# Mutations in a minibinder against TsaB

The target was TsaB from Halanaerobiaceae, the tRNA (adenosine(37)-N6)-threonylcarbamoyltransferase complex dimerization subunit type 1.

Target sequence: MKGLKKMLVLGIDTSSPVAAIALVGEHGLLAEINIELIHRHSERLIPNIDYLFKETNYSIDELTGLAVGLGPGSFTGLRIGLSTIKTFAQVRKLPVKGLSTLDIMAYGAQACEGMILPLLDARRERVYCAMYDSWNKDIKKVKIWGDSALSVTELIERLKGVADSKKIYVMGNGFVQYQEVFNNASLELIPLSFVLNYPQGGLVAELGAYYLKKGLDDGYLAIKPNYLKRPQAEINWYKKESR

Starting binder sequence: MLKEELKEVQELSEVNLREFQEELEEFEDEEDEEEIEKELEIIDKFLDALKEFYRKRIRESRRR

A model of the two together, with the target as the first chain:
Amino acid sequence: MKGLKKMLVLGIDTSSPVAAIALVGEHGLLAEINIELIHRHSERLIPNIDYLFKETNYSIDELTGLAVGLGPGSFTGLRIGLSTIKTFAQVRKLPVKGLSTLDIMAYGAQACEGMILPLLDARRERVYCAMYDSWNKDIKKVKIWGDSALSVTELIERLKGVADSKKIYVMGNGFVQYQEVFNNASLELIPLSFVLNYPQGGLVAELGAYYLKKGLDDGYLAIKPNYLKRPQAEINWYKKESR
Amino acid sequence: MLKEELKEVQELSEVNLREFQEELEEFEDEEDEEEIEKELEIIDKFLDALKEFYRKRIRESRRR
Repeated sequence: MKGLKKMLVLGIDTSSPVAAIALVGEHGLLAEINIELIHRHSERLIPNIDYLFKETNYSIDELTGLAVGLGPGSFTGLRIGLSTIKTFAQVRKLPVKGLSTLDIMAYGAQACEGMILPLLDARRERVYCAMYDSWNKDIKKVKIWGDSALSVTELIERLKGVADSKKIYVMGNGFVQYQEVFNNASLELIPLSFVLNYPQGGLVAELGAYYLKKGLDDGYLAIKPNYLKRPQAEINWYKKESR
Repeated sequence: MLKEELKEVQELSEVNLREFQEELEEFEDEEDEEEIEKELEIIDKFLDALKEFYRKRIRESRRR
């Protein structure tokens, strides 16, 4: 293949109070910003992206692809990130890879031998969760539970069905929020580093670049946030069949 | 041309706002109409920031 442009991928996840932004090139991470913006994503995201390009001496015109966290998470936060990525992609006709925010978080724990359980707070004693067995760079082969919304009680019961011989590593604000409930359940959960409680910009960009390099493109016209439906409907069906 | 980029971004801003409104109406409770309007206002202001990003590219490219 001749005339290939040097890889340059911008990754963004705005599903949480921490805005996660990174630029990766052929040789690795060029810059990463993970910054708690609280109610200021709308005011601060674009200036931080601009700063990231300025400090790395790259231009947005040099991008070869884009990666975006699709949630689950804040509807407004997700739209901010999605609007940014769709705009950049459509103006430059770039491929886009959408990523589950839970996949992004689990990717950061890929060296752990055991089960990886990211938990995001879904309020009212519920969490968004997925499960990964010995995570590596091919999420399709190691993800054994799809993105789900469960009550903490339902999750605890499901975890008791997992083999006791496997270590379960946990992270995310859903673990922090309900730590006492998990502690009282006599489960052997191993918390990971605090910095892994939110998606990291470098992980968004790296994981997205991995899929883009394999030719996976979700299409900037079609890409949508993963607004998990209200858990109540799914939980009512599961509750009906609990015996 | 940078002016064509800005025109495209202006069109995309309207599409993004409409898509978000439809998503909020599908997934939010009807009693949350005031919250939906606040969220739309936040996104509308953000889309202004995206448009301004592209306006800045035009200003920086002017001839001297």

All structures and effects on binding described here were predicted by computer, and none was measured in a laboratory.

## K to R at position 56

In the starting binder, which served as the parent sequence, K56 on helix 2 formed a salt bridge with target D50. The arginine mutant scored level with the parent sequence and was not kept. R56 made the same bridge, suggesting that either positive side chain suited this acidic partner.

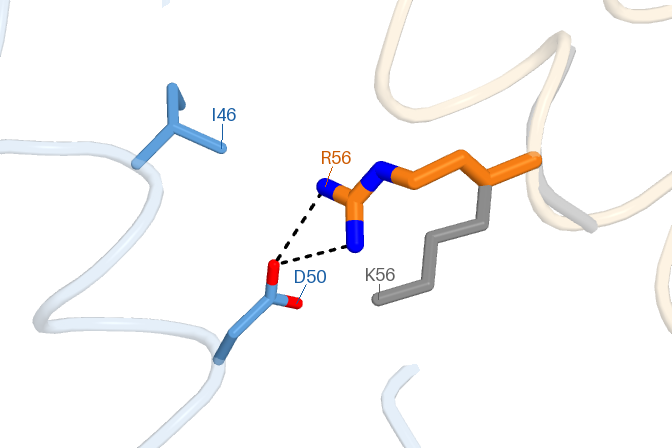
K to R at position 56 beside target I46 and D50, with the old side chain gray, the new one orange and target residues blue. Only one of the repeated predictions is pictured each time, with dashes for its possible hydrogen bonds; the text follows the consensus of the predictions, so the two can differ.

## F to Y at position 27

Binder F27, on helix 1, rested against target F75, Y227 and K229. The mutation was computed to be neutral and was set aside. Tyrosine kept those neighbors and also reached target R230 and P231, so wider contact alone brought no evident benefit.

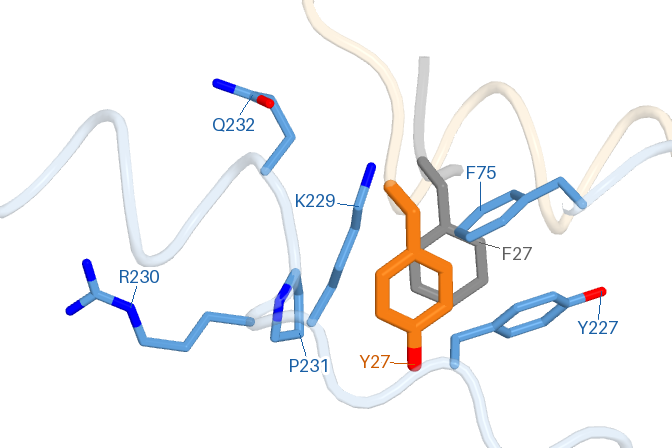
F to Y at position 27, with target F75, Y227, K229, R230 and P231.

## V to W at position 9, F to E at 46, F to W at 53

On helix 1, binder V9 touched target T87. On helix 2, F46 lay against target S42, L45, I46 and I80, and F53 against target I46, I60 and F88. This mutant scored far below the parent sequence. It could not be placed reliably on the target, so its contacts were unknown. A charge in a largely nonpolar site and the bulk of two tryptophans were both plausible causes.

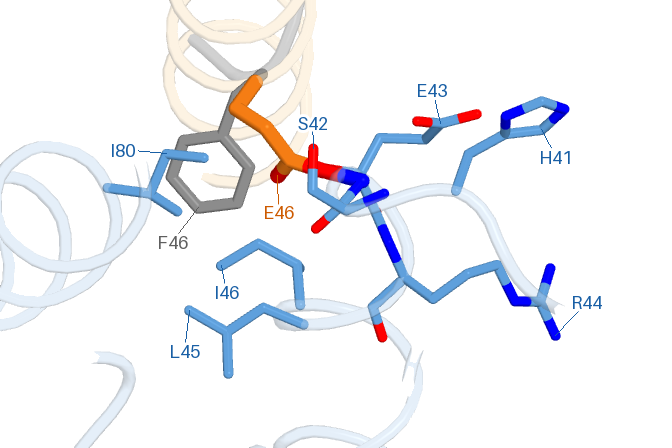
F to E at position 46, with target S42, L45, I46 and I80.

## E to P at position 28, K to R at 56, R to Q at 64

Binder loop residue E28 grazed target F75, K56 paired with target D50, and the binder's terminal R64 had no lasting partner. The modelled interaction became much weaker. R56 kept its bridge, P28 met target Q232, and binder D29 and E30 gained salt bridges to target K229 and R124. These contacts did not explain the loss. Since R56 alone had been neutral, one possibility was that proline constrained the loop unfavorably.

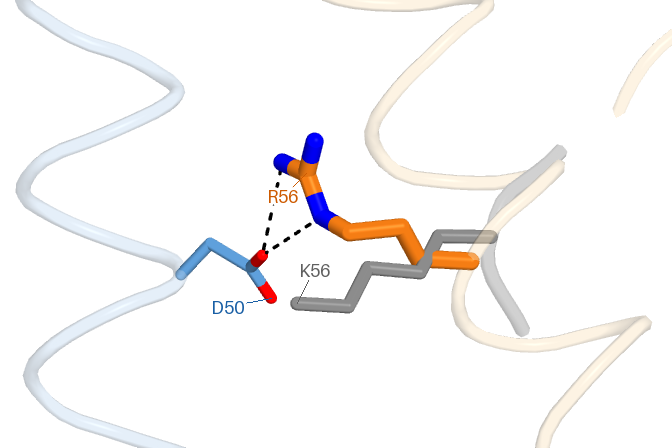
K to R at position 56 near target D50, with the old binder superimposed on the new pose.

## L to D at position 12

Binder L12, on helix 1, leaned on target T87 and Q90. The mutation was expected to reduce affinity. Aspartate hydrogen-bonded to Q90 but lost T87, and the new bond probably could not repay the loss of nonpolar contact and the cost of partly dehydrating a charge.

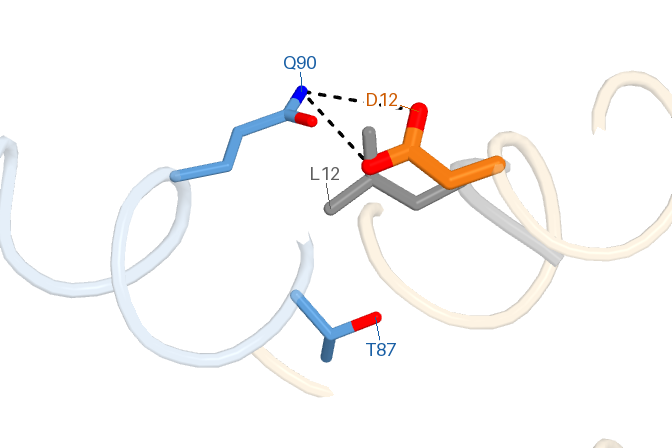
L to D at position 12, with target T87 and Q90.

## L to R at position 24, D to S at 29, F to W at 46

Binder L24 on helix 1 brushed target F75, loop residue D29 had no regular partner, and F46 sat among target S42, L45, I46 and I80. The mutant was inferior by the score. R24 lay against F75 but brought a positive charge near target R79, while S29 stayed free. W46 hydrogen-bonded to target T84 but left L45 and I46, and binder N16 traded hydrogen bonds with target R79 and S83 for one with T87. Repulsion or the larger ring may have contributed.

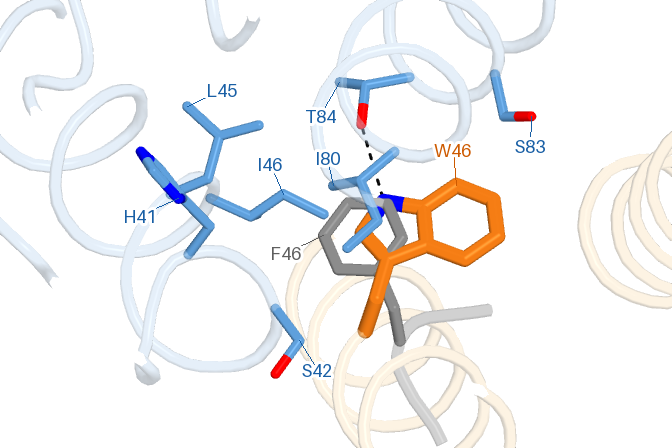
F to W at position 46, with target S42, L45, I46, I80, S83 and T84.

## F to Y at position 20, E to K at 23, E to D at 39

On helix 1, binder F20 covered target F75, T76 and R79, while E23 formed a salt bridge with R79 and a hydrogen bond with target Y227. E39 on helix 2 skimmed T76. The combination was computed to be strongly unfavorable. Y20 retained only R79, K23 touched Y227 without either polar interaction, and D39 hydrogen-bonded to T76. Poorer ring packing and a lysine in the region of R79 were possible causes, although neither was isolated.

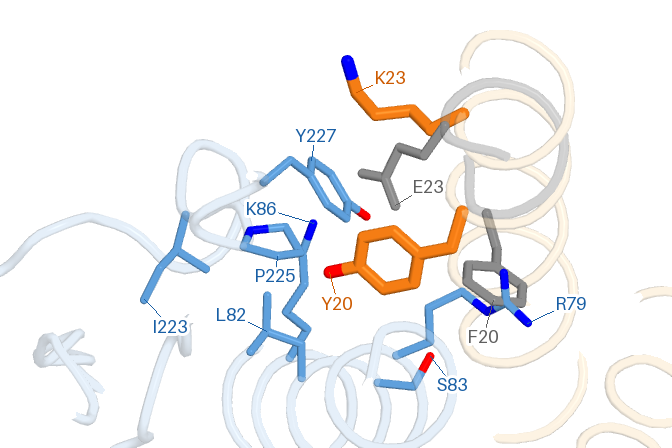
F to Y at position 20 and E to K at position 23, with target R79, S83, K86 and Y227.

## F to H at position 46

Binder F46, still in its starting surroundings, contacted target S42, L45, I46 and I80. The histidine mutant scored above the parent sequence and replaced it.

H46 gave up L45 but kept the other neighbors, adding hydrogen bonds to target T84 and the backbone of I80. Its compact polar ring apparently suited a site that mixed nonpolar and polar groups. Tryptophan had also bonded to T84, but without holding I46. Elsewhere, binder D29 engaged target Q232 and K239, while binder N16 and E19 lost polar links to target S83 and K86, respectively.

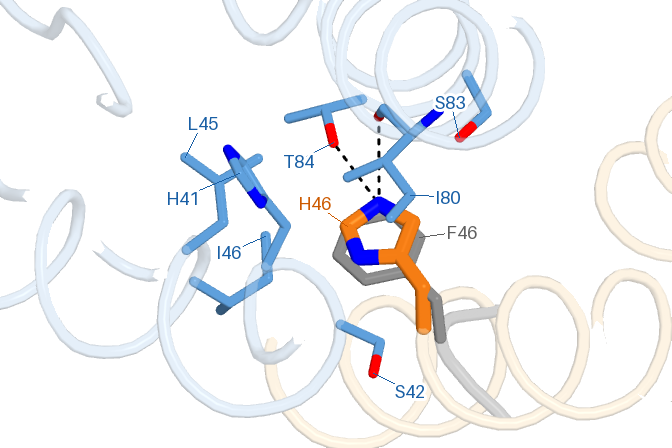
F to H at position 46, with target S42, L45, I46, I80 and T84.

## E to A at position 39

In the parent sequence, now carrying H46, binder E39 made only glancing contact with target T76. The mutation was expected to leave affinity about the same and was not retained. Alanine was equally peripheral, suggesting that this side chain contributed little here.

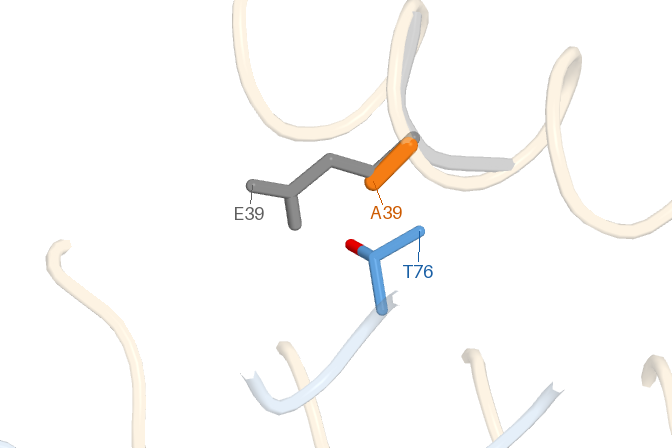
E to A at position 39, with target T76.

## L to E at position 50

Binder L50, on helix 2, nestled among target I46, T84 and F88. With glutamate, the modelled interaction got weaker. E50 hydrogen-bonded to target S83, T87 and the T84 backbone, but lost F88. Burying a carboxylate likely cost more than those bonds returned.

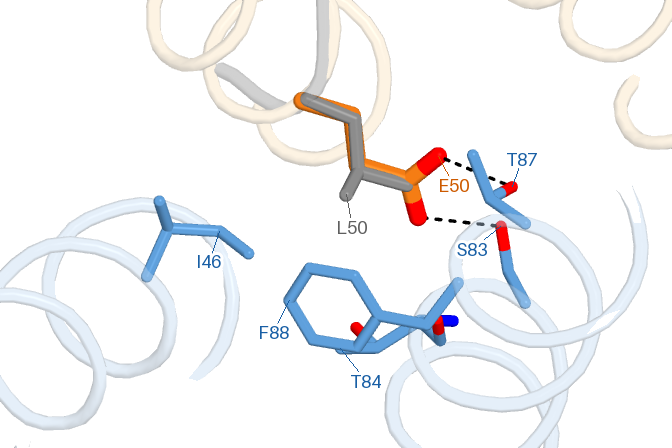
L to E at position 50, with target I46, S83, T84, T87 and F88.

## F to Q at position 20, Y to Q at 54, R to K at 57

Binder F20 contacted target F75, T76 and R79. On helix 2, Y54 lay against target F88 and V91, and R57 paired with target D61. The mutant was far inferior by the score. Q20 hydrogen-bonded to R79 but left F75 and T76, Q54 bonded to target R92 but left V91, and K57 switched to target D50. Removing two aromatic rings probably thinned the nonpolar interface, though the three effects could not be separated.

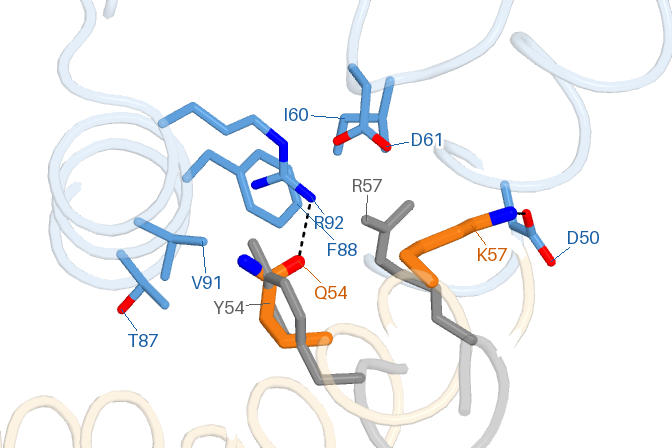
Y to Q at position 54 and R to K at position 57, with target D50, D61, F88, V91 and R92.

## E to L at position 5, I to M at 43, K to R at 45

Binder E5, on helix 1, touched target V91 near the similarly charged target D61. On helix 2, I43 met target T76, R79 and I80, and K45 lay along target E43 in a salt bridge. Together, the mutations were expected to reduce affinity. L5 kept V91 without the repulsion, M43 lost T76, and R45 kept the bridge. Binder N16 and D29 lost hydrogen bonds to target R79 and Q232, but contacts appeared elsewhere, leaving no clear explanation.

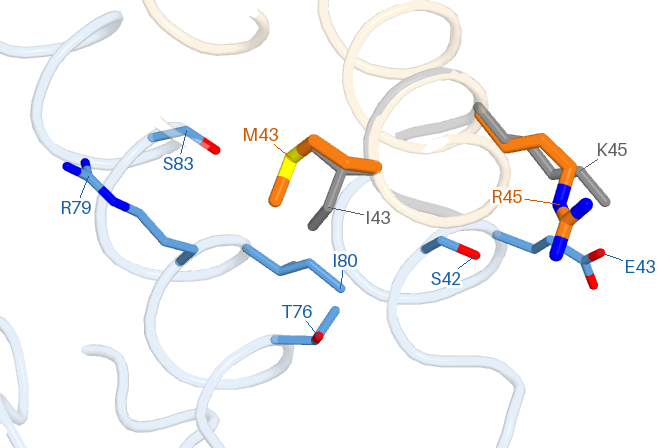
I to M at position 43 and K to R at position 45, with target E43, T76, R79 and I80.

## Y to M at position 54

The ring of binder Y54 rested on target F88 and V91. This single mutation was computed to be highly unfavorable. Methionine kept both neighbors and added target I60 and T87, while binder E5 drew away from V91. The local contacts did not account for so large a loss, but a broad, rigid ring may have seated the helices better than a flexible chain.

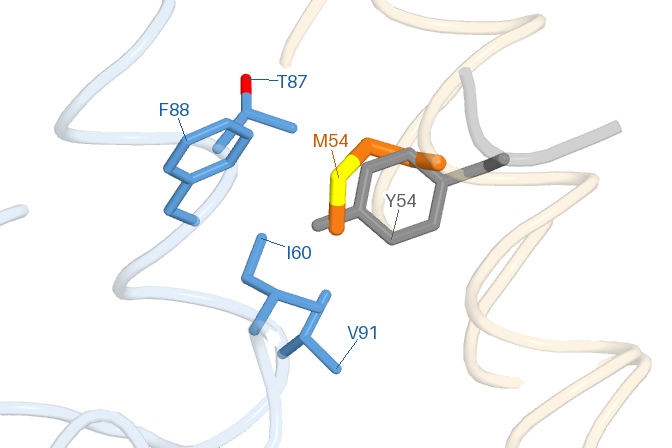
Y to M at position 54, with target I60, T87, F88 and V91.

## E to V at position 23

Binder E23 held a salt bridge to target R79 and a hydrogen bond to target Y227. The modelled interaction was essentially unchanged, and the parent sequence stood. Valine lost both bonds but lay against target F75 and Y227, so nonpolar contact may have compensated.

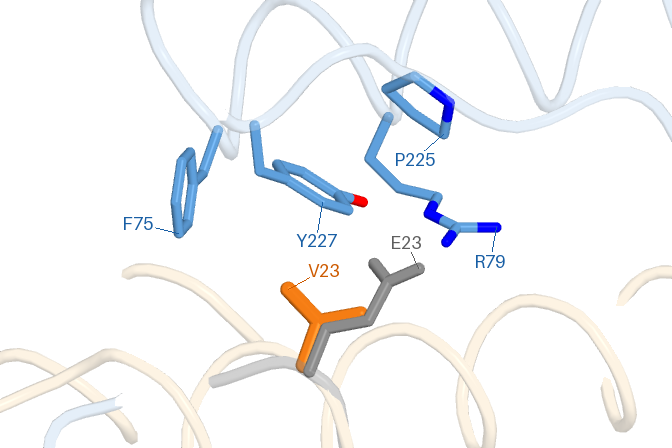
E to V at position 23, with target F75, R79, P225 and Y227.

## N to F at position 16, I to F at 43, K to T at 45

Binder N16, on helix 1, hydrogen-bonded to target R79 and touched target S83. Binder I43 contacted target T76, R79 and I80, and K45 paired with target E43. This mutant was superior by the score and became the parent sequence.

F16 lay against target S83 and K86, F43 against R79, I80 and S83, and T45 against target S42. Binder E23 and L24 settled onto target F75, and binder E39 hydrogen-bonded to T76. Broader aromatic coverage around S83 may have outweighed the salt bridges lost from binder positions 19 and 45, but no mutation could be credited individually.

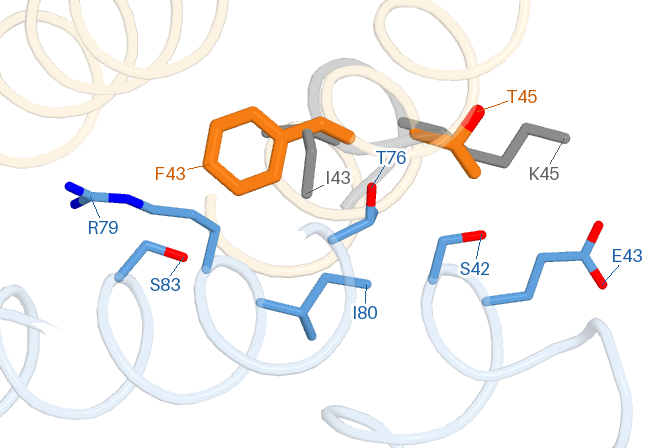
I to F at position 43 and K to T at position 45, with target S42, E43, R79, I80 and S83.

## A to S at position 49

Binder A49, on helix 2, touched target I46. The serine mutant scored about even with the parent sequence and was not adopted. S49 kept that contact, suggesting room for either small residue, although binder F27 slipped off target Y227.

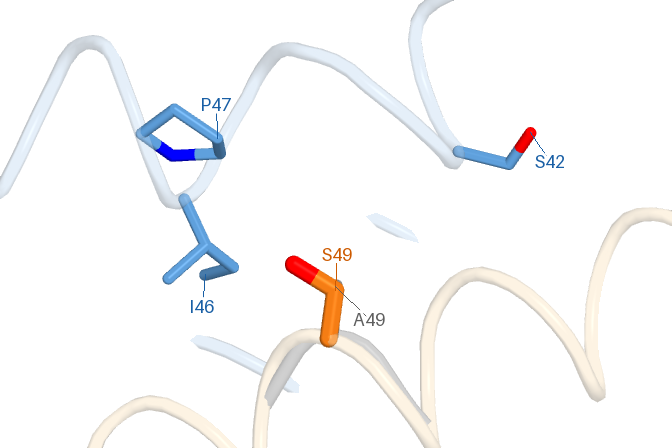
A to S at position 49, with target S42, I46 and P47.

## What the predictions favored

The best design carried F to H at position 46, together with N to F at 16, I to F at 43 and K to T at 45. It scored above the starting binder, and its interface was predicted with confidence.

Final binder sequence: MLKEELKEVQELSEVFLREFQEELEEFEDEEDEEEIEKELEIFDTHLDALKEFYRKRIRESRRR

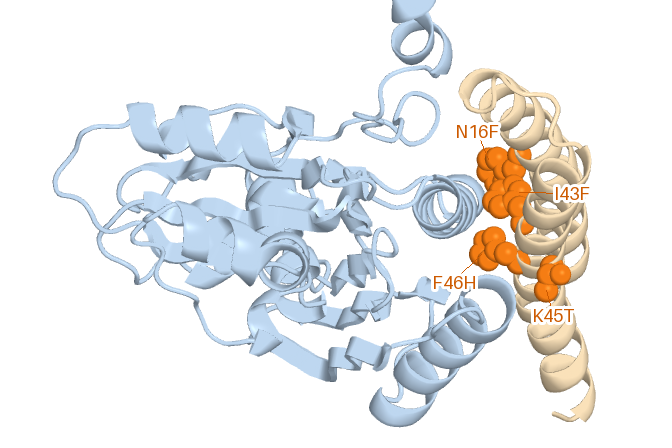
The final complex, with the target pale blue, the binder pale orange and side chains that differ from the start as orange spheres.

The predictions favored two helices covering the target from F75 to V91 with mainly nonpolar side chains. Single mutations supported leucine over an acidic residue at binder positions 12 and 50, tyrosine over methionine at 54, and a compact, hydrogen-bonding histidine at 46. Support for phenylalanine at 16, 20 and 43 came only from combined mutants. Binder F53 lay against target I46, I60 and F88, while positive residues at 56 and 57 matched target D50 and D61. Binder positions 23, 27, 39, 49 and 56 tolerated the single substitutions tried.

The predictions argued against placing acids on nonpolar patches, removing the ring at 54 and, less certainly, adding positive charge near target R79 or proline at binder position 28. Extra hydrogen bonds appeared most useful when the surrounding packing was largely preserved.